The site on this target, a bacterial DRTGG domain-containing protein, poses a mixed chemical problem. Exposed leucines and methionines sit among acidic side chains, small polar ones and an arginine, so a binder has to cover greasy patches without stranding the polar groups beside them.

Target sequence: MKLSEVIDVIDGKVLCCTDLLDKEVKFGFSSDLMSDVLTLRDDDILLITGLANVQSVRTAELSDINAIVLVRNKVATQAMIDMATDADIMIITTKHSMFKASGLLFGKGLSPIY

Starting binder, a three-helix minibinder of 67 residues: NNDAELFTRVYLRAFDDPEFMALYRAIARVARRLRRRPNDPALRRRREQLLAELFDVLMALWEAARQ

The two are predicted to dock like this:
């Protein structure tokens, strides 16, 4: 699933790294617990979270994740946006809750990790 | 007090540790090089080595917090 398709599915708004629209993701992972995200080893993960701060970006970088969806219209801090830009991580916001955003993406074929 | 809650707190505080933060920054630099050369086996090995060292530091910080 291309990130451009992810955006369409969740009615998303891109905050940075628009040059990644053609990048593909295979897995979705929905969590606010960054210590669980830190242990992920799969390629092509889309992180879905309500945690709108630099820790989500740092953890995504350590886990080689290049895209983050912020749910519930969470406002990303400028520090989060700057760090994501430097790390080539796209941030997408959506009005949907974590459950709704995850369900829409799962229904379109995004795979779970576990 | 459970181990999962402590580990989460230790991880969030790890970015205040100079050794952990130095490893995080080194991983970020290698990741930037890998974006230009994604199939370079030396860069991939370097990233894995640094990540293993970062986890070693994290485990030491977690063990110290359990004392």
């Amino acid at each position: 699933m291309k990130l451009s398709e992810v955006i369409d599915v969740i009615d998303g708004k891109v905050l940075c790294c628009t040059d990644l629209l053609d990048k593909e993701v295979k897995f979705g992972f929905s969590s606010d617990l960054m210590s669980d995200v830190l242990t992920l080893r799969d390629d092509d993960i889309l992180l879905i979270t309500g945690l709108a701060n630099v820790q989500s970006v740092r953890t995504a970088e350590l886990s080689d994740i290049n895209a983050i969806v912020l749910v519930r219209n969470k406002v990303a801090t400028q520090a989060m946006i700057d760090m994501a830009t430097d790390a080539d991580i796209m941030i997408i916001t959506t009005k949907h809750s974590m459950f709704k955003a995850s369900g829409l993406l799962f229904g379109k074929g995004l795979s779970p990790i576990y | 007090n459970n181990d999962a809650e402590l580990f989460t707190r230790v991880y969030l505080r790890a970015f205040d540790d100079p050794e952990f933060m130095a490893l995080y920054r080194a991983i970020a630099r290698v990741a930037r090089r890998l974006r230009r050369r994604p199939n370079d086996p030396a860069l991939r090995r370097r990233r894995e080595q640094l990540l293993a060292e970062l986890f070693d530091v994290l485990m030491a910080l977690w063990e110290a917090a359990r004392q």

Nothing here was measured: both the structures and the outcomes came from computational prediction. Every mutation was made in the binder, on the running best at the time.

## Variant 1: Y24F/R47N

Tyr24, in helix 2, lay against target Arg58 and Leu62 and hydrogen-bonded to Glu61. Arg47, in helix 3, bonded to the target backbone at Glu61 and Leu62. With Y24F/R47N, the binder was predicted to bind far less tightly, and the pair was dropped.

No reliable binding mode emerged. Phenylalanine lacks the hydroxyl and asparagine lacks arginine's reach, so either could have loosened the hold around target Glu61.

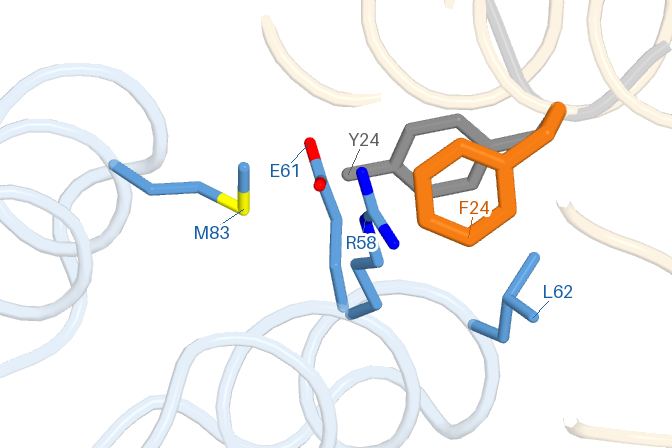
Y24F laid onto the earlier pose near target Arg58, Glu61, Leu62 and Met83, with the old side chain gray, the new one orange and target residues blue. In every panel, a dashed line is a polar contact in that particular model; the text follows the consensus of the predictions, so the two can differ.

## Variant 2: L12F/F55Y

Leu12, in helix 1, rested on target Gln55, and Phe55, in helix 3, on target Leu38. Adding L12F/F55Y made about no difference to predicted binding, so the starting design stayed.

Phe12 reached target Met34 as well as Gln55. Tyr55 still covered Leu38 and added hydrogen bonds to its backbone and to target Arg41. Perhaps those bonds only repaid the cost of taking polar groups out of water.

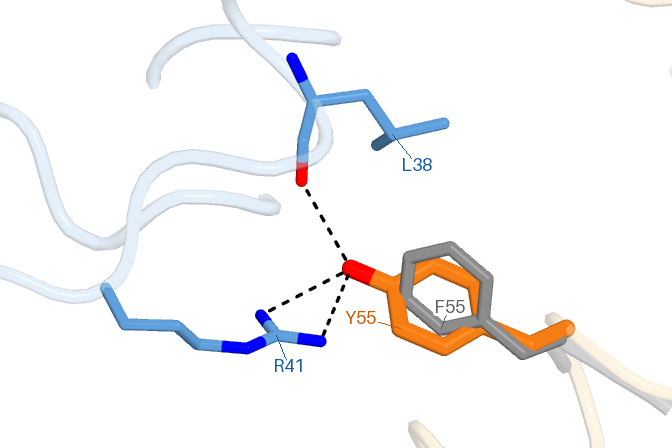
F55Y with target Leu38 and Arg41.

## Variant 3: A28S

Ala28, in helix 2, only grazed target Glu61. In terms of predicted binding, A28S made the binder superior to the running best, and it was carried forward.

Ser28 hydrogen-bonded to Glu61. The likely explanation is that a small hydroxyl gave the carboxylate another partner without crowding its neighbors.

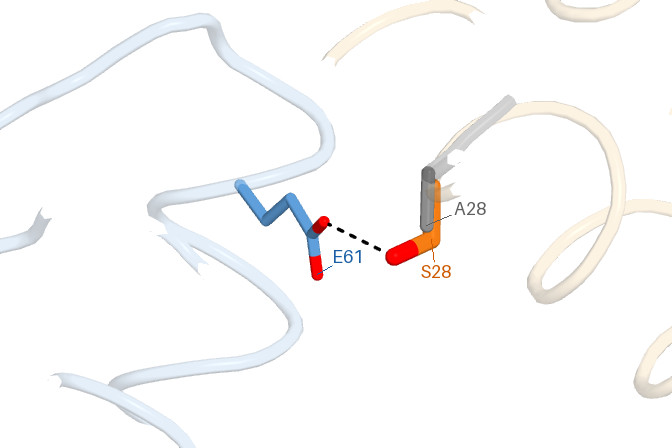
A28S with target Glu61.

## Variant 4: I27T/R35L

Both positions are in helix 2. Ile27 packed against target Leu62, while Arg35 lay on target Ala87 and Asp88, bonded to the backbone of Asp86 and Ala87, and formed a salt bridge with Asp88. With I27T/R35L, the modelled binder held the target far less tightly and was discarded.

Thr27 hardly reached Leu62, and Leu35 kept the packing but none of the polar bonds. Binder Tyr11 also lost its packing on target Thr59. Both the reduced hydrophobic cover and the missing charge plausibly mattered.

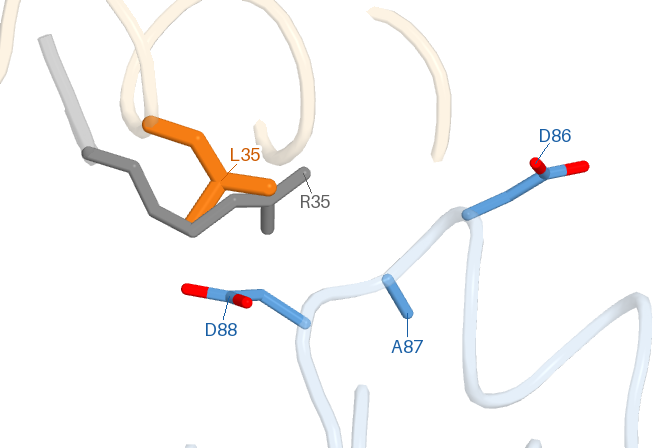
R35L with target Asp86, Ala87 and Asp88.

## Variant 5: F7Y/R32E

Phe7, in helix 1, sat against target Ser35, and Arg32, in helix 2, bonded to the backbone of target Asp86. Adding F7Y/R32E was expected to make binding much weaker, and neither was kept.

Tyr7 still sat on Ser35, whereas Glu32 had no lasting contact. I suspect the negative charge introduced near an acidic stretch, though the tyrosine was never tested alone.

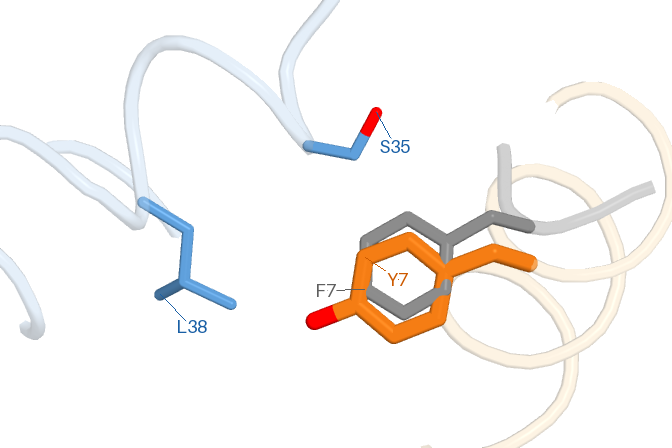
F7Y with target Ser35 and Leu38.

## Variant 6: I27R

Ile27 provided hydrophobic cover for target Leu62. For predicted binding, I27R left the binder inferior to the running best, so isoleucine stayed.

Arg27 still packed on Leu62, bonded to the backbone of target Glu61 and formed a salt bridge with target Asp64. However, binder Arg47 lost its backbone bonds, and Tyr11 its packing on target Thr59. The new arginine seems to have competed with one that was already well placed.

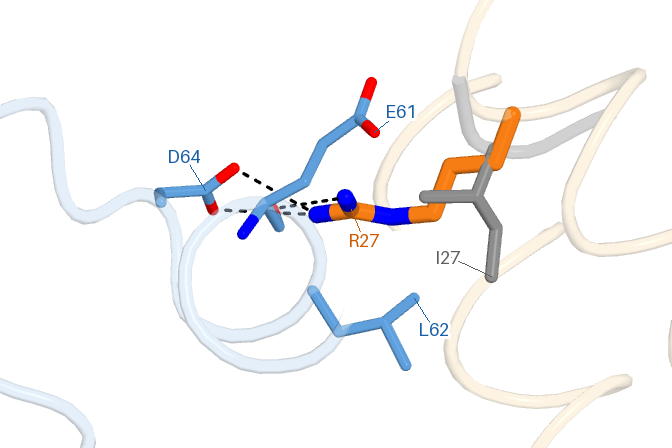
I27R with target Glu61, Leu62 and Asp64.

## Variant 7: F55G/R66Q

In helix 3, Phe55 covered target Leu38, and Arg66 had no persistent target contact. With F55G/R66Q, the binder appeared to bind less tightly in the prediction, and the running best stood.

Neither new residue engaged the target. Binder Tyr11 lost its packing on target Ser35, and Arg47 its bond to the Glu61 backbone. Glycine is the likelier cause, since it removed the cover on Leu38 and tends to loosen helices.

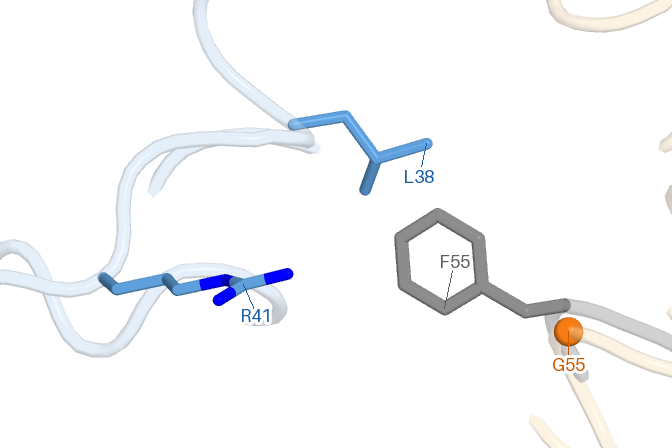
F55G with target Leu38 and Arg41.

## Variant 8: A4R/F15G

In helix 1, Ala4 made no steady contact, while Phe15 lay across target Gln55 and Arg58. Adding A4R/F15G made predicted binding tighter, and both mutations entered the running best.

Arg4 formed a salt bridge with target Asp36. Gly15 only brushed Arg58, but binder Met21 now packed there, and Tyr11 gained packing and a backbone hydrogen bond with Gln55. The gain could have come from the new charge pair, the repacking or both.

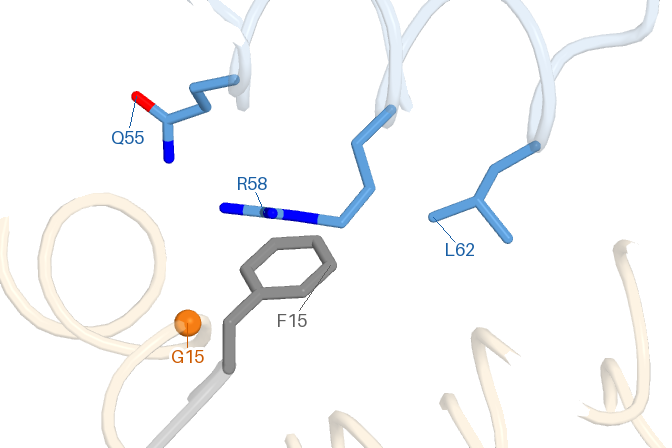
F15G with target Gln55, Arg58 and Leu62.

## Variant 9: L12H/L54G

Leu12 by now only skimmed target Gln55, and Leu54, in helix 3, packed on target Leu62. In computed binding, L12H/L54G left the binder far inferior to the running best and was rejected.

The complex could not be placed with confidence. Glycine may have both uncovered Leu62 and weakened the helical bundle, although histidine may share the blame.

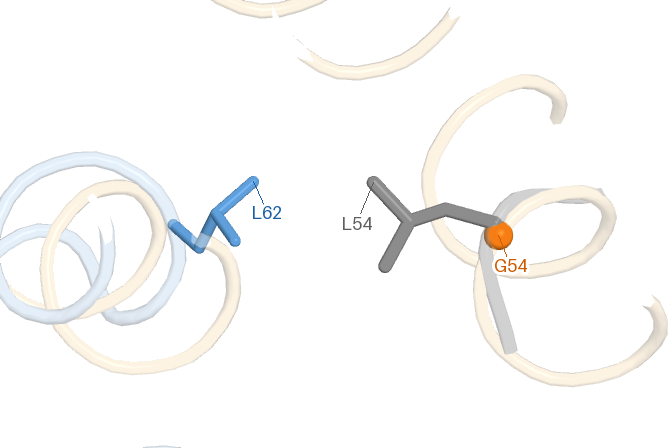
L54G laid onto the earlier pose beside target Leu62.

## Variant 10: F7M/L58I

Phe7 rested on target Ser35, and binder Leu58, in helix 3, lightly touched target Leu38. With F7M/L58I, the binder was predicted to bind about as tightly, and the pair was not adopted.

Met7 and Ile58 made only glancing contact with those same partners. Binder Leu51 gained packing on target Leu62, while Arg35 lost its packing on target Ala87. These positions seemed to tolerate hydrophobic swaps.

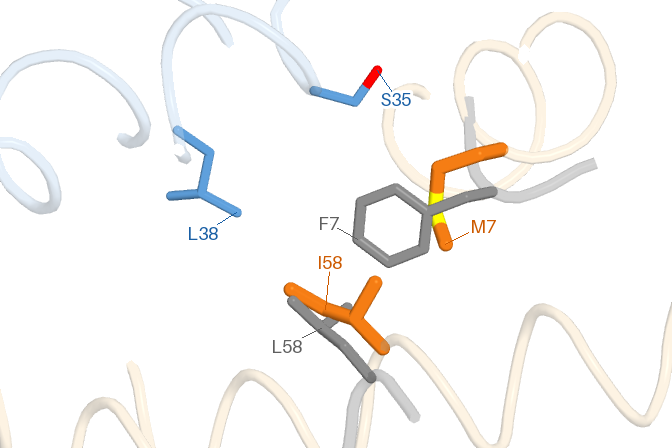
F7M and L58I with target Ser35 and Leu38.

## Variant 11: Y11F/A64E

Tyr11, in helix 1, nestled among target Met34, Ser35, Leu38, Gln55 and Thr59, hydrogen-bonding to Thr59 and making a backbone bond with Gln55. Binder Ala64, in helix 3, had no steady contact. Adding Y11F/A64E was expected to weaken binding greatly, so both were left behind.

No dependable pose was found. Losing the hydroxyl that could pair with Thr59 is the natural suspect, but the added glutamate was not separated from it.

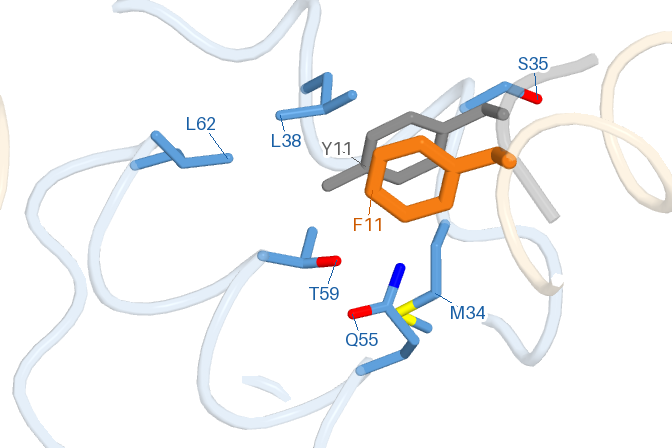
Y11F with target Met34, Ser35, Leu38, Gln55, Thr59 and Leu62.

## Variant 12: R47E/L51F

Arg47 bonded to the target backbone at Glu61 and Leu62, and Leu51, a turn further along helix 3, grazed Leu62. As for predicted binding, R47E/L51F made the binder far inferior to the running best and was dropped.

The model gave no trustworthy pose. Glutamate cannot donate hydrogen bonds to backbone carbonyls and would probably be repelled by target Glu61 and Asp64. The bulk of Phe51 may also have contributed.

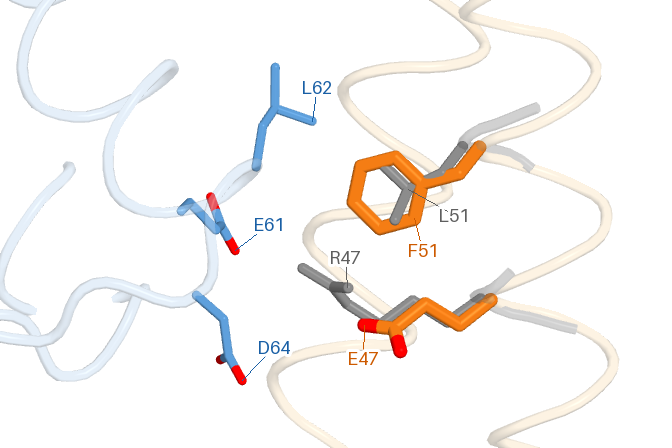
R47E and L51F laid onto the earlier pose near target Glu61, Leu62 and Asp64.

## Variant 13: L51I

Leu51 made only marginal contact with target Leu62. With L51I, the modelled binder bound less tightly, so leucine was retained.

Ile51 was just as marginal, and binder Arg47 even gained a salt bridge with target Asp64, so the contacts do not explain the result. Leucine's shape may simply suit the bundle better.

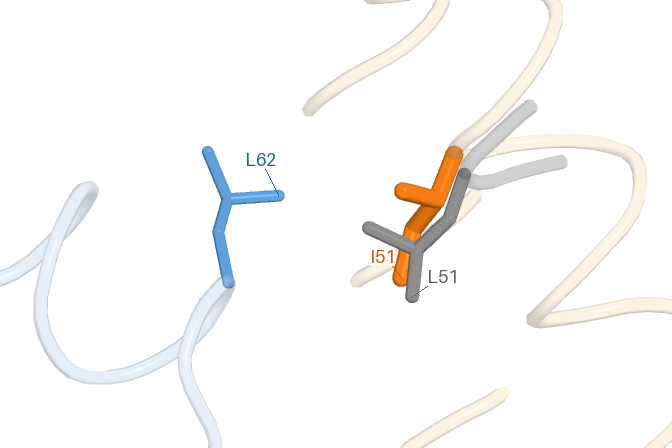
L51I with target Leu62.

## Variant 14: R4D/S28A

Arg4 paired with target Asp36, and Ser28 hydrogen-bonded to target Glu61. Adding R4D/S28A made predicted binding far weaker, and the running best was unchanged.

Asp4 found no steady partner and Ala28 scarcely met Glu61. Binder Thr8 lost its bond to target Ser35, and Tyr11 its packing on Ser35 and Thr59. New packing of binder Leu12 on Gln55 and Phe20 on Arg58 evidently did not compensate. Undoing the serine probably cost something, as variant 3 suggested, and an acid near Asp36 likely added to it.

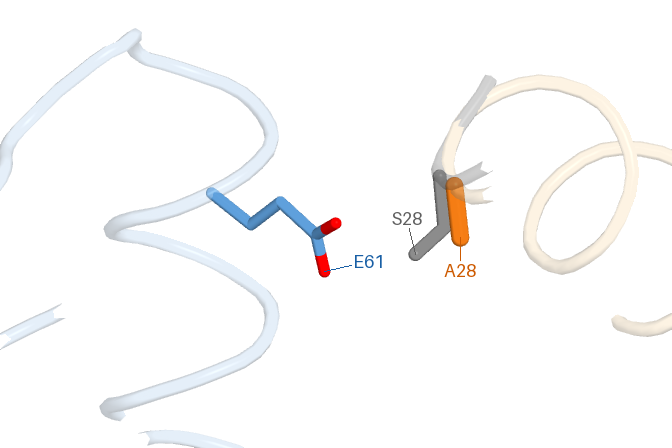
S28A with target Glu61.

## Variant 15: Y11Q

Tyr11 spanned the target surface from Met34 and Leu38 to Thr59, its hydrogen-bond partner. In terms of expected binding, Y11Q made the binder far inferior to the running best and was not kept.

No convincing complex was predicted. Glutamine can hydrogen-bond, but it presumably lacked the reach and broad nonpolar face needed here.

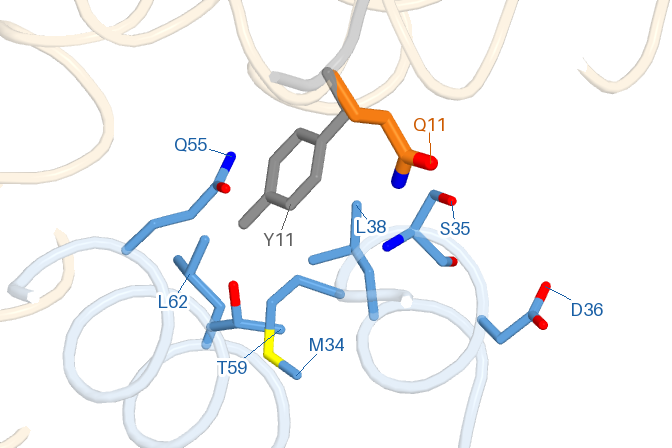
Y11Q laid onto the earlier pose among target Met34, Ser35, Asp36, Leu38, Gln55, Thr59 and Leu62.

## Variant 16: R4P/R32E

Arg4 held its salt bridge with target Asp36, while Arg32 now only brushed target Asp86. With R4P/R32E, the binder was predicted to bind far less tightly and was set aside.

Its placement was uncertain. Proline cannot make the salt bridge and may disturb the start of helix 1. R32E also featured in variant 5, which adds to the suspicion against it without isolating it.

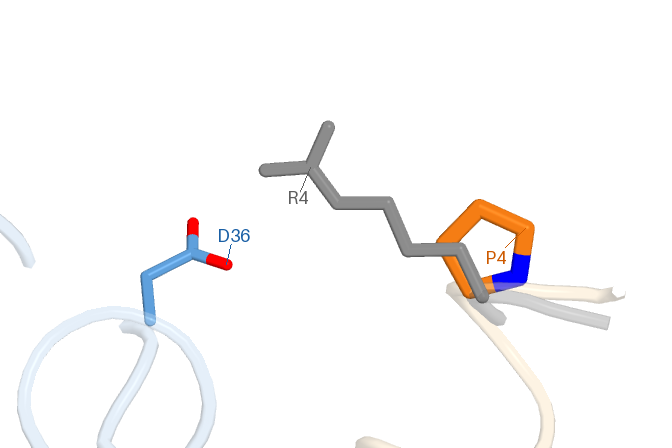
R4P laid onto the earlier pose beside target Asp36.

## Variant 17: Y11L

Tyr11 combined hydrophobic packing on target Met34 and Leu38 with its bond to Thr59. Adding Y11L made computed binding much weaker, so tyrosine remained.

Again there was no reliable pose. Leucine offered hydrophobicity, glutamine polarity and phenylalanine (alongside A64E) a ring, yet none sufficed. The position probably needs ring and hydroxyl together.

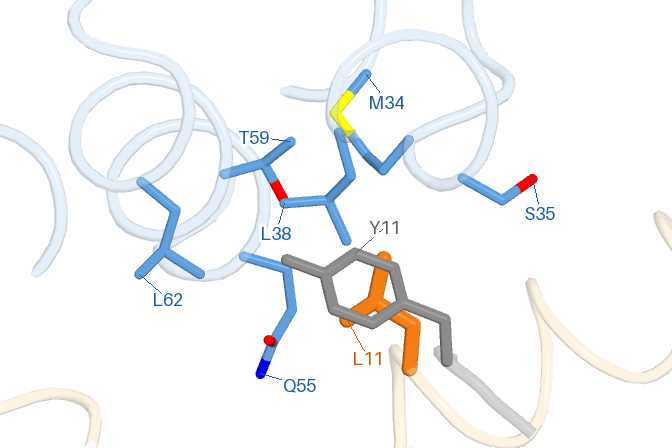
Y11L with target Met34, Ser35, Leu38, Gln55, Thr59 and Leu62.

## Variant 18: T8N/G15F

In helix 1, Thr8 hydrogen-bonded to target Ser35, and Gly15 barely met target Arg58. For predicted binding, T8N/G15F made the binder superior to the running best, and both were kept.

Asn8 packed on target Leu33 and Ser35, bonded to Ser35, and reached the backbone of Met34 and Ser35. Phe15 again covered Gln55 and Arg58. Binder Leu12 took over the Gln55 packing and backbone bond from Tyr11, and Met21 left Arg58. The amide and the restored ring may both have helped, and this result cautions against crediting glycine for variant 8.

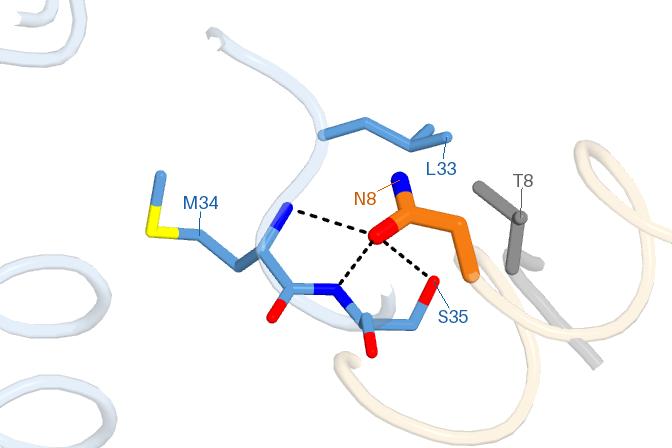
T8N with target Leu33, Met34 and Ser35.

## What this target wants

The best design overall was variant 18, which differed from the start by A4R/T8N/A28S. It had a confidently modelled interface and was predicted to bind far better than the starting design.

Final sequence: NNDRELFNRVYLRAFDDPEFMALYRAISRVARRLRRRPNDPALRRRREQLLAELFDVLMALWEAARQ

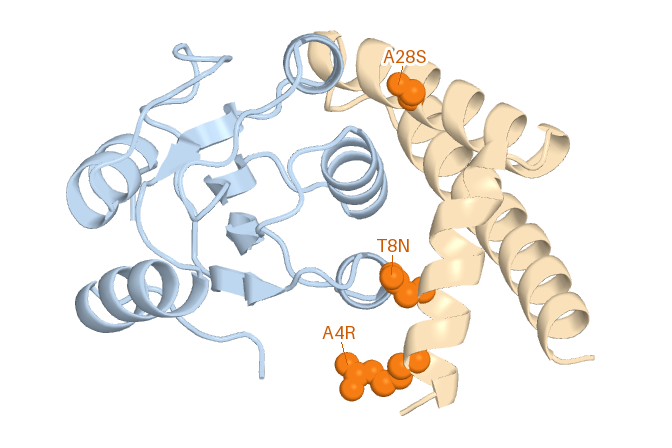
The final complex, with the target pale blue, the binder pale orange and side chains that differ from the start as orange spheres.

On helix 1, the predictions favored tyrosine at position 11, packing against target Met34 and Leu38 while bonding to Thr59. Around it they favored arginine at 4 for target Asp36, asparagine at 8 for the Met34 and Ser35 backbone, and phenylalanine at 15 over Gln55 and Arg58, though none of these was tested alone. Positions 7 and 12 accepted other hydrophobic side chains.

On helices 2 and 3, they favored hydrogen-bond donors around target Glu61: Ser28, which helped by itself, plus Tyr24 and Arg47. They also favored hydrophobic cover from binder Ile27 and Leu54 on target Leu62, an aromatic ring at 55 on Leu38, and arginine at 35 against the backbone of Asp86 and Ala87.

The predictions argued against replacing Tyr11, putting isoleucine at 51, or crowding Arg47 with an arginine at 27. With less certainty, since these came in pairs, they disfavored acids at 4, 32 and 47 and glycine at 54 or 55. Extra polar contacts did not reliably improve predicted binding, particularly when they displaced existing ones.